# Fitting a nanobody to a DUF2188 protein

The nanobody covers a helical face of a DUF2188 domain-containing protein from Bacillaceae, where hydrophobic side chains lie among acidic and polar ones, and reaches a neighbouring loop.

Target: MPWDMKQYPSAFKQLEAPIKKKAIEIGNAMLDDGYKEHDAIPIAISQAKSWYEDTPKKDIEQFYKHGQMKPSKNREKQSSPTLNERNQLVKERTDGWAVQAEGAQKPSHVYKTKKEAVQRAKEIAKNKGTDVKVQ

Starting nanobody: QVQLQESGGGLVQPGGSLRLSCAASGFTFSKYNMYWVRQAPEKGLEWVSTINKKGGTTYYKESVKGRFTVSRDNAKNTLYLQMNSLKPEDAAQYYCATAIFYGGGGFTDYRGQGTQVTVSS

The two are predicted to dock like this:
């Protein structure tokens, strides 16, 4: 069911490869949230193009080479906006390393390695102006 | 903290108009594309319209083209949706939304609590 670089909507056909991969990532997350395919496609294209315009070339290349296209199982949503200003916790779990807003009940991301989780937590904290606590 | 607060919904008759607003805070609004989505009871989320970060480029779902106009005021951190010629099929909870991208991949998507649009029929 999830899209990938071999099976994607025809609307993505003409996108440059890094943009296409990002649109697949965004589109898959939207399908997981309950969007129908035809409604996810326009958003995925628009947001992937915006990402490409605003993202340093080094990070684009890193995403293209190593980025995942499937949704994380614990994506953060804004239905409790007070959580967005909290520090980020990195916690070891049986299923990997969780990145989680302090005081939240569920992680926003779970990674296989501590290094990935800490890197993500630092990026989130930087964008929100907060800190990272490793537990 | 990222906050998106929709307002301006209500009850209208077919053919009527409403203007929705979305007040944004907690992020640099002018750096992000914004979109409107809606959800009717027992239906999935439906994309309605997208506007680019500068406001010069807009996109619409075909069923609303010519009736809906998306706009933004980056000085006021506000997104708008002017809805004209409303139809019963436009009745839904309307949300404004954005995605915030992080270095190294991944993103967080944000959506407000929504505002209800009801078309009497």
């Amino acid at each position: 069911m999830p899209w990938d670089m071999k099976q994607y909507p025809s609307a993505f056909k003409q996108l440059e490869a890094p943009i296409k991969k990002k649109a697949i990532e965004i589109g898959n997350a939207m399908l997981d949230d309950g969007y129908k395919e035809h409604d996810a496609i326009p958003i995925a294209i628009s947001q992937a193009k915006s990402w490409y315009e605003d993202t340093p070339k080094k990070d684009i290349e890193q995403f293209y080479k190593h980025g995942q296209m499937k949704p994380s199982k614990n994506r953060e949503k804004q239905s409790s906006p007070t959580l967005n200003e909290r520090n980020q916790l990195v916690k070891e779990r049986t299923d990997g390393w969780a990145v989680q807003a302090e005081g939240a009940q569920k992680p926003s991301h779970v990674y296989k390695t501590k290094k990935e989780a800490v890197q993500r937590a630092k990026e989130i904290a930087k964008n929100k102006g907060t800190d990272v606590k490793v537990q | 903290q990222v906050q998106l607060q929709e307002s301006g919904g209500g009850l209208v008759q077919p053919g009527g108009s409403l203007r929705l607003s979305c007040a944004a805070s907690g992020f640099t609004f002018s750096k992000y594309n914004m979109y409107w989505v809606r959800q009717a009871p027992e239906k999935g989320l439906e994309w309605v319209s997208t506007i680019n970060k500068k406001g010069g480029t807009t996109y619409y779902k075909e069923s609303v083209k010519g009736r809906f106009t998306v706009s933004r005021d980056n000085a006021k951190n506000t997104l708008y949706l002017q809805m004209n010629s409303l139809k019963p099929e436009d009745a839904a909870q309307y949300y404004c939304a954005t995605a915030i991208f992080y270095g190294g991949g991944g993103f967080t998507d944000y959506r407000g609590q929504g505002t209800q649009v009801t078309v009497s029929s």

All structures and effects on binding are computed, not measured. Each step mutates the parent, the best design so far. Mutated residues belong to the binder, and their contact partners to the target.

## Step 1

What does K31V/N33D/T98N do? In CDR1, K31 grazes D54 and N33 hydrogen-bonds to S46; in CDR3, T98 brushes Q47. Predicted affinity falls. The variant has no reliable pose, so contacts cannot explain why.

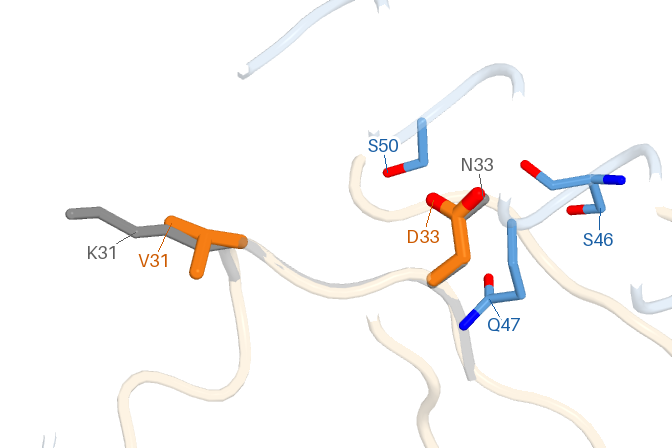
N33D and K31V, overlaid on the parent's pose near target S46, Q47 and S50, with old side chains gray, new ones orange and target residues blue. Each close-up shows one of several predicted models, with close polar atoms joined by dashes; the discussion ignores those that don't recur across predictions.

## Step 2

How does N33D/D109R fare? N33 bonds to S46, and CDR3's D109 lies near the similarly charged target D33.

The modelled interaction gets much stronger, making this the parent. In a shifted pose, R109 forms salt bridges with target D33 and E76, lies against A29 and M30, and bonds to the backbone of A29, N74 and K77. Binder D33 keeps S46 and adds S50. Replacing repulsion with attraction probably helps, though neither mutation is tested alone.

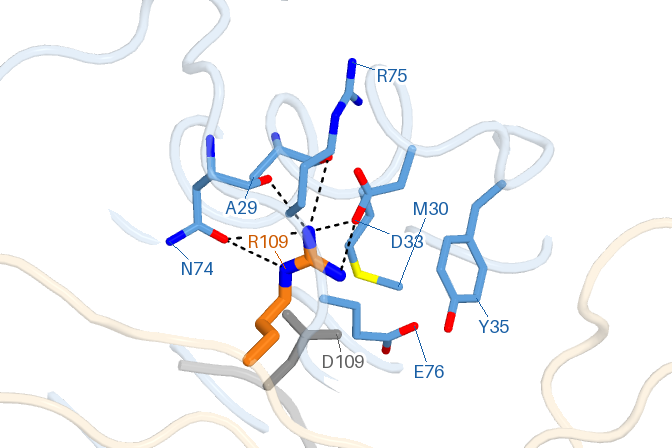
D109R beside target A29, M30, D33 and E76.

## Step 3

What follows from A99T/T108Q in CDR3? A99 contacts Q47, partly through a backbone hydrogen bond, and T108 rests against K77.

Predicted affinity rises, and both mutations carry forward. T99 still meets Q47, which binder D33 now bonds to instead of S46. Q108 adds a bond to the R75 backbone, suggesting that a longer polar side chain suits this loop.

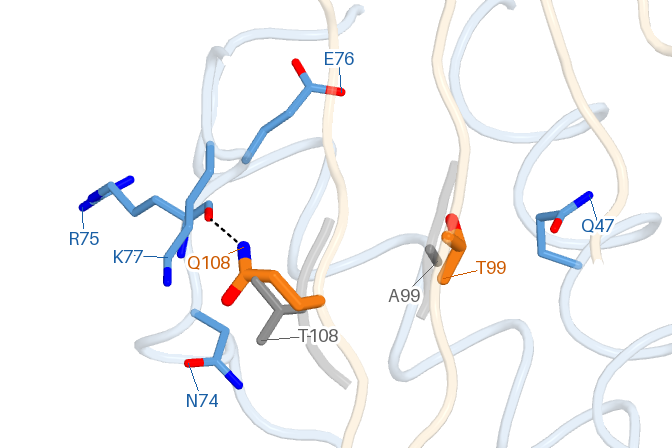
T108Q and A99T with target Q47, R75 and K77.

## Step 4

What about two tyrosines, T50Y/Q108Y? CDR2's T50 skims S46 and Q47, while Q108 bonds to R75.

The pair is predicted to diminish binding. Y50 bonds to Q47 as binder D33 lets go of it. Y108 lies against N74 and K77 without the R75 bond, so added bulk may not repay the lost polar contacts.

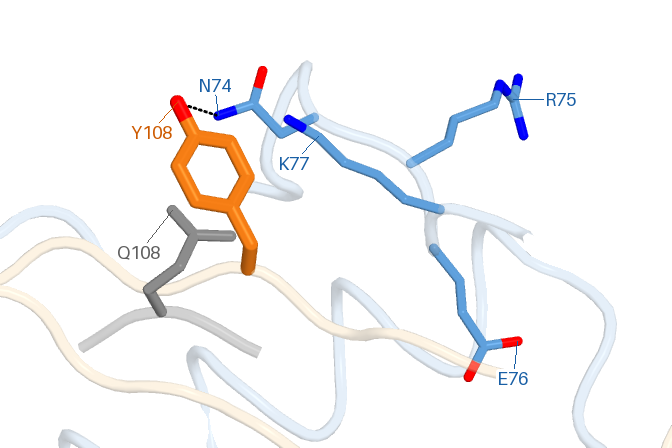
Q108Y beside target N74 through K77.

## Step 5

Does D33P/T99I/F107Y change anything? Binder D33 and T99 contact Q47; CDR3's F107 covers E25, I26 and A29.

Predicted affinity holds about level, and the parent stays. P33 meets S50, I99 adds I26, and Y107 trades packing against A29 for N74. New packing may offset the hydrogen bonds lost.

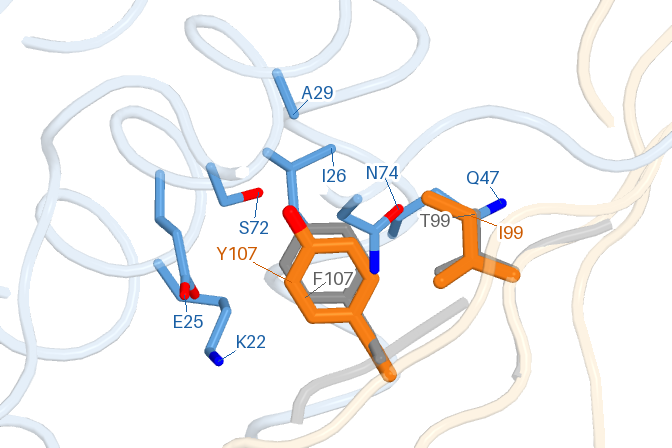
F107Y and T99I near target E25, I26, Q47 and N74.

## Step 6

How does CDR3 take F101W/F107P/Y110F? F101 lies against I26, Q47 and W51, F107 against E25, I26 and A29, and Y110 against K77.

The modelled interaction gets weaker. F110 keeps K77, but W101 exchanges I26 for S50 and P107 hardly reaches the target. Uncovering hydrophobic I26 is a plausible cost.

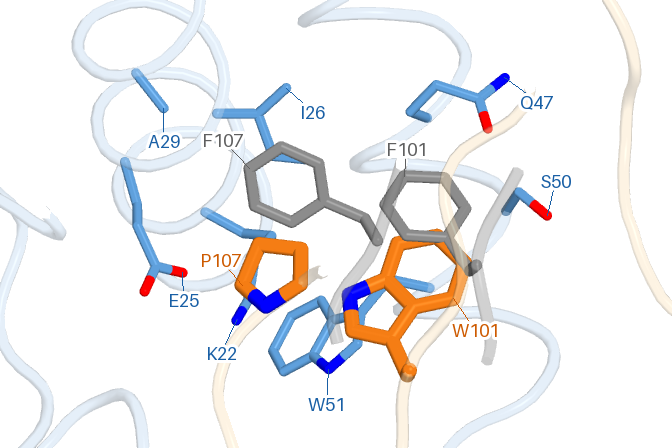
F107P and F101W with target I26, S50 and W51.

## Step 7

What comes of K53H/Q108N/R109Y? CDR2's K53 pairs with D54, Q108 bonds to R75, and R109 pairs with target D33 and E76.

Predicted affinity falls sharply. The pose moves, and H53 and N108 make only glancing contact. Y109 hydrogen-bonds to target D33, but losing salt bridges on this acidic surface probably hurts.

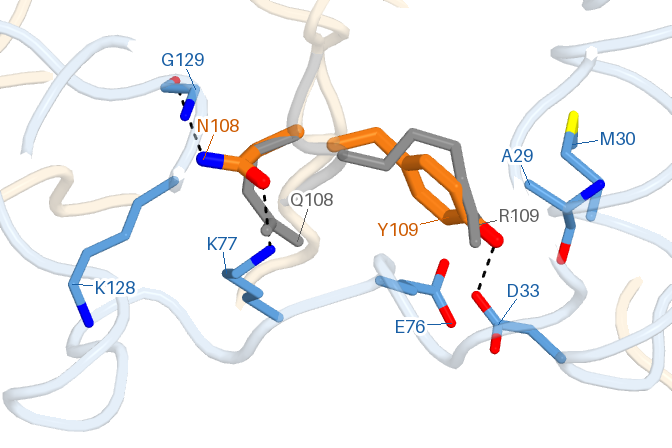
R109Y and Q108N near target D33, E76 and K77, with the parent overlaid on the new pose.

## Step 8

Where does Y35Q/F107L lead? Binder Y35, in CDR1, covers I43 and Q47, while F107 spans E25, I26 and A29.

This is expected to be a much weaker binder. Q35 retains only I43, and L107 loses A29 and the backbone bond to N74. Broad rings seem to cover these helices better.

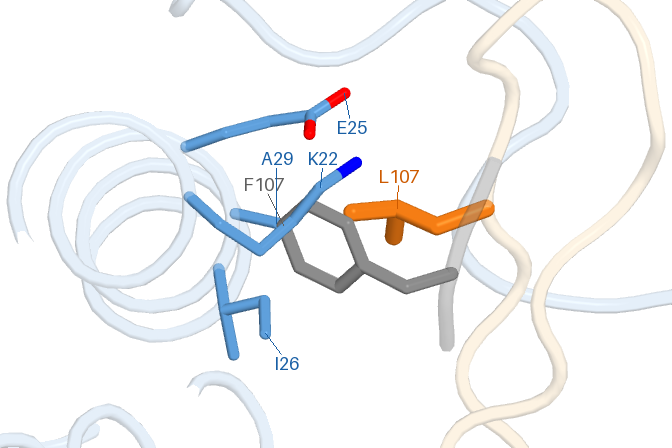
F107L against target K22, E25, I26 and A29.

## Step 9

And T99H/F107L/Q108N? T99 touches Q47, F107 the helix around I26, and Q108 both R75 and K77.

The modelled interaction gets far weaker. H99 adds M30, but L107 keeps only I26 and N108 scarcely reaches K77. The smaller residues at 107 and 108 may loosen the hold on helix and loop together.

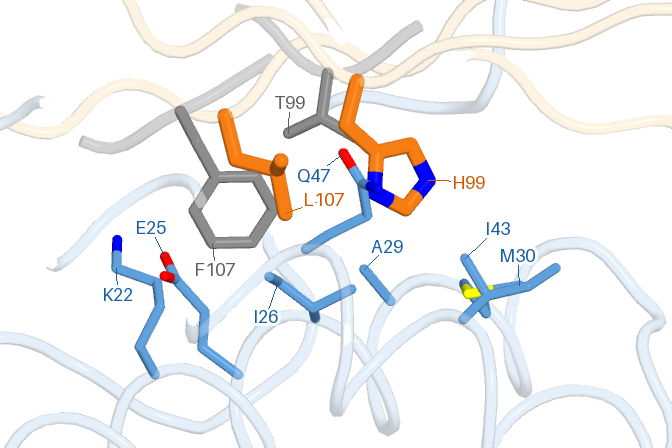
F107L and T99H near target I26, M30 and Q47.

## Step 10

What is the effect of Y35E/F101L? Both original rings touch Q47, with binder Y35 also on I43 and F101 on I26 and W51.

Predicted affinity falls. E35 keeps I43 and hydrogen-bonds to Q47, while L101 retains only W51. Lost aromatic packing likely outweighs the new bond.

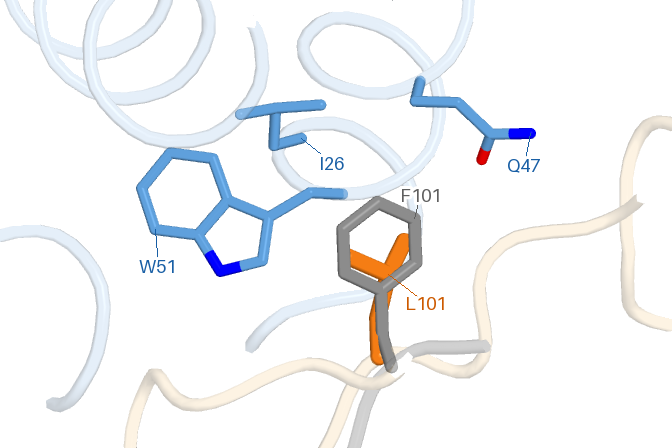
F101L with target I26, Q47 and W51.

## Step 11

How does F101R/R109K compare? F101 sits among I26, Q47 and W51; R109 bridges target D33 and E76.

It is predicted to diminish binding greatly. R101 gains a salt bridge to D54 but leaves I26 and Q47, and K109 loses the E76 bridge. An extra charge pair appears a poor exchange for these contacts.

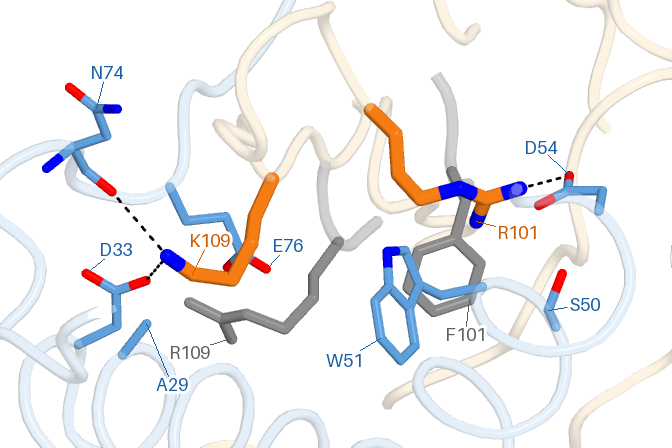
R109K and F101R near target D33, W51, D54 and E76.

## Step 12

What of the conservative pair Y35F/R109K? Binder Y35 touches I43 and Q47, and R109 bonds to the A29 backbone besides forming its salt bridges.

The modelled interaction weakens. Although the pose shifts, F35 keeps both partners. K109 loses the A29 bond and E76 bridge, hinting that arginine's branched tip matters beyond its charge.

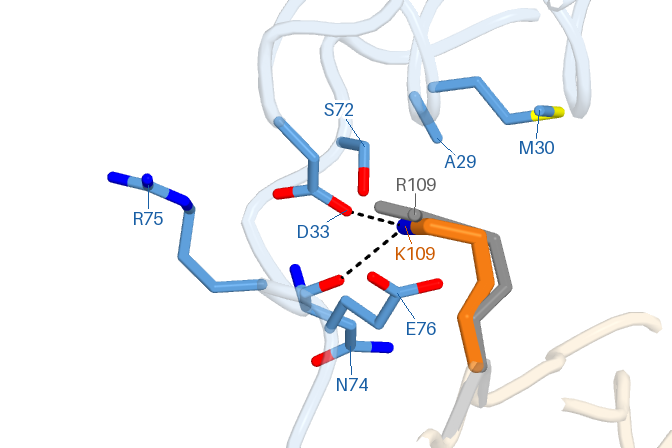
R109K near target A29, D33 and E76, with the parent overlaid on the new pose.

## Step 13

What happens with D33S/Q108K? Binder D33 bonds to Q47, and Q108 contacts R75 and K77.

Predicted affinity falls steeply. S33 preserves the Q47 bond, but the pose moves and K108 finds no stable partner. The target's positive R75 and K77 may repel the lysine.

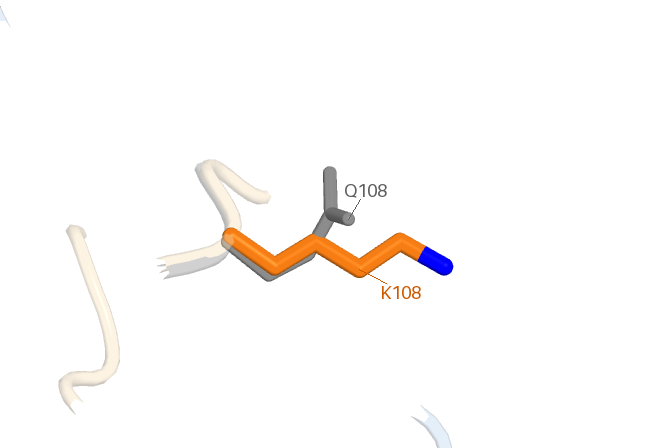
Q108K, with the parent overlaid on the new pose and no target residue near enough to draw.

## Step 14

How does Y35S/T50Q turn out? Binder Y35 rests on I43 and Q47, which T50 also brushes along with S46 in the latter case.

The variant is expected to be a weaker binder. Q50 bonds to S46, but S35 leaves I43 and only grazes Q47, probably being too small to replace the ring.

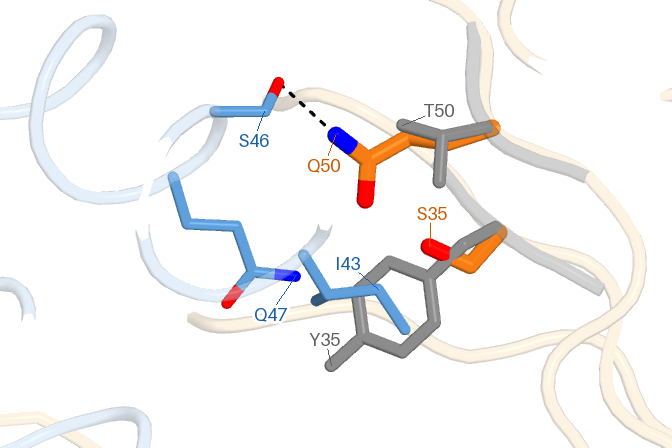
T50Q and Y35S near target I43, S46 and Q47, with the parent overlaid on the new pose.

## Step 15

What does D33T/T99I/I100V bring? Binder D33 bonds to Q47 and T99 leans on it, while CDR3's I100 has no lasting contact.

The trio is predicted to boost binding and becomes the parent. T33 packs against Q47, makes a backbone bond with it and hydrogen-bonds to S50. I99 stays on Q47; V100 has no steady partner. Threonine's mix of methyl and hydroxyl may suit this spot, though its contribution is not isolated.

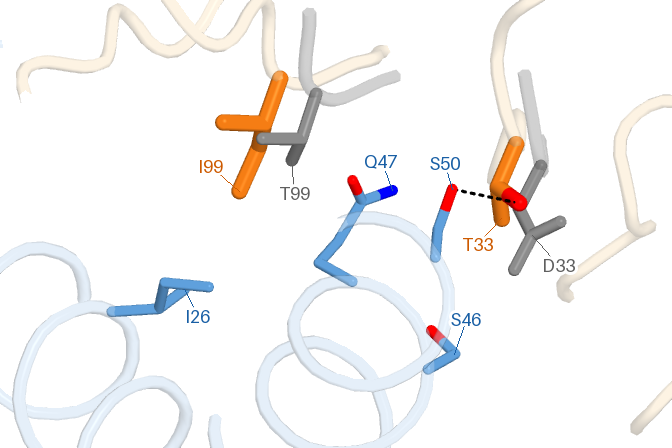
D33T and T99I with target I26, S46, Q47 and S50.

## Step 16

What results from Y35L/Y110N? The first tyrosine covers I43 and Q47, the second K77.

The modelled interaction gets much weaker. L35 just skims I43, N110 disengages, and the shifted binder loses T33's hydrogen bonds. The rings may help seat the whole nanobody.

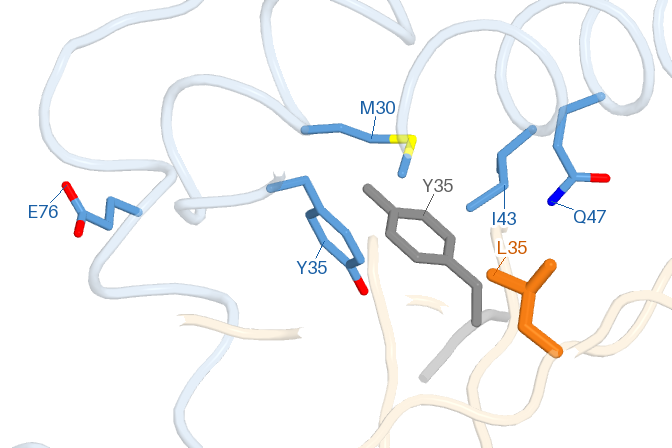
Y35L among target M30, Y35, I43 and Q47.

## Step 17

How about F101A/R109K? F101 contacts I26, Q47 and W51, while R109's partners include target A29, D33 and N74.

Predicted affinity falls a long way. A101 touches only W51; K109 keeps the salt bridge to target D33 but loses A29 and N74. Reduced packing and hydrogen bonding could both contribute.

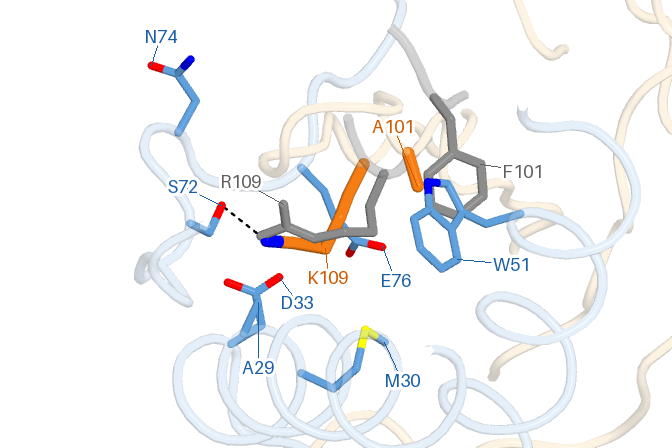
R109K and F101A near target A29, D33, W51 and N74.

## Step 18

Where does T33P/F107Y/Q108M leave things? T33 bonds to Q47 and S50, F107 covers E25, I26 and A29, and Q108 bonds to N74 and R75.

A weaker binder is expected. P33 and M108 keep their packing without those bonds, and Y107 leaves I26 and A29. Since P33 and Y107 were tolerated in step 5, losing threonine or glutamine may be the cost.

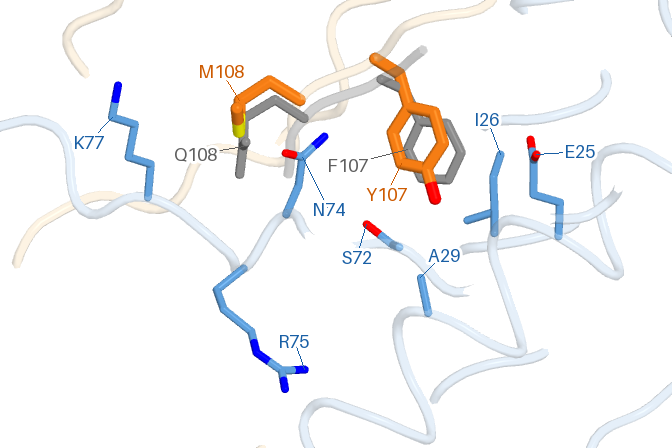
F107Y and Q108M with target E25, I26, N74 and K77.

## What does this target want?

The best design comes from step 15. It carries N33T/A99I/I100V/T108Q/D109R and is predicted to bind far more strongly than the start, with a confidently modelled interface.

Final nanobody: QVQLQESGGGLVQPGGSLRLSCAASGFTFSKYTMYWVRQAPEKGLEWVSTINKKGGTTYYKESVKGRFTVSRDNAKNTLYLQMNSLKPEDAAQYYCATIVFYGGGGFQRYRGQGTQVTVSS

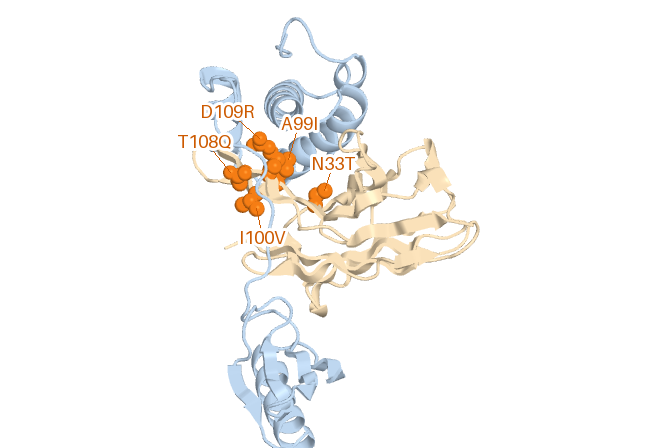
The final complex, target pale blue and binder pale orange, with side chains that differ from the start as orange spheres.

The predictions favor aromatic rings on the helices: binder Y35 over target I43 and Q47, F101 against I26 and W51, and F107 across E25, I26 and A29. They favor arginine at 109 facing target D33, glutamine at 108 bonding to the loop, and threonine at 33 beside Q47 and S50. Binder K53 and K61 pair with target D54 and D39, framework W47 covers P42 and I43, and binder residues 111 to 113 hold the loop.

Designs fare worse in the predictions when they shrink those rings, replace R109 even with lysine, or swap Q108 for a shorter, aromatic, nonpolar or positive residue. Because mutations always come in groups, each single-position preference remains an inference.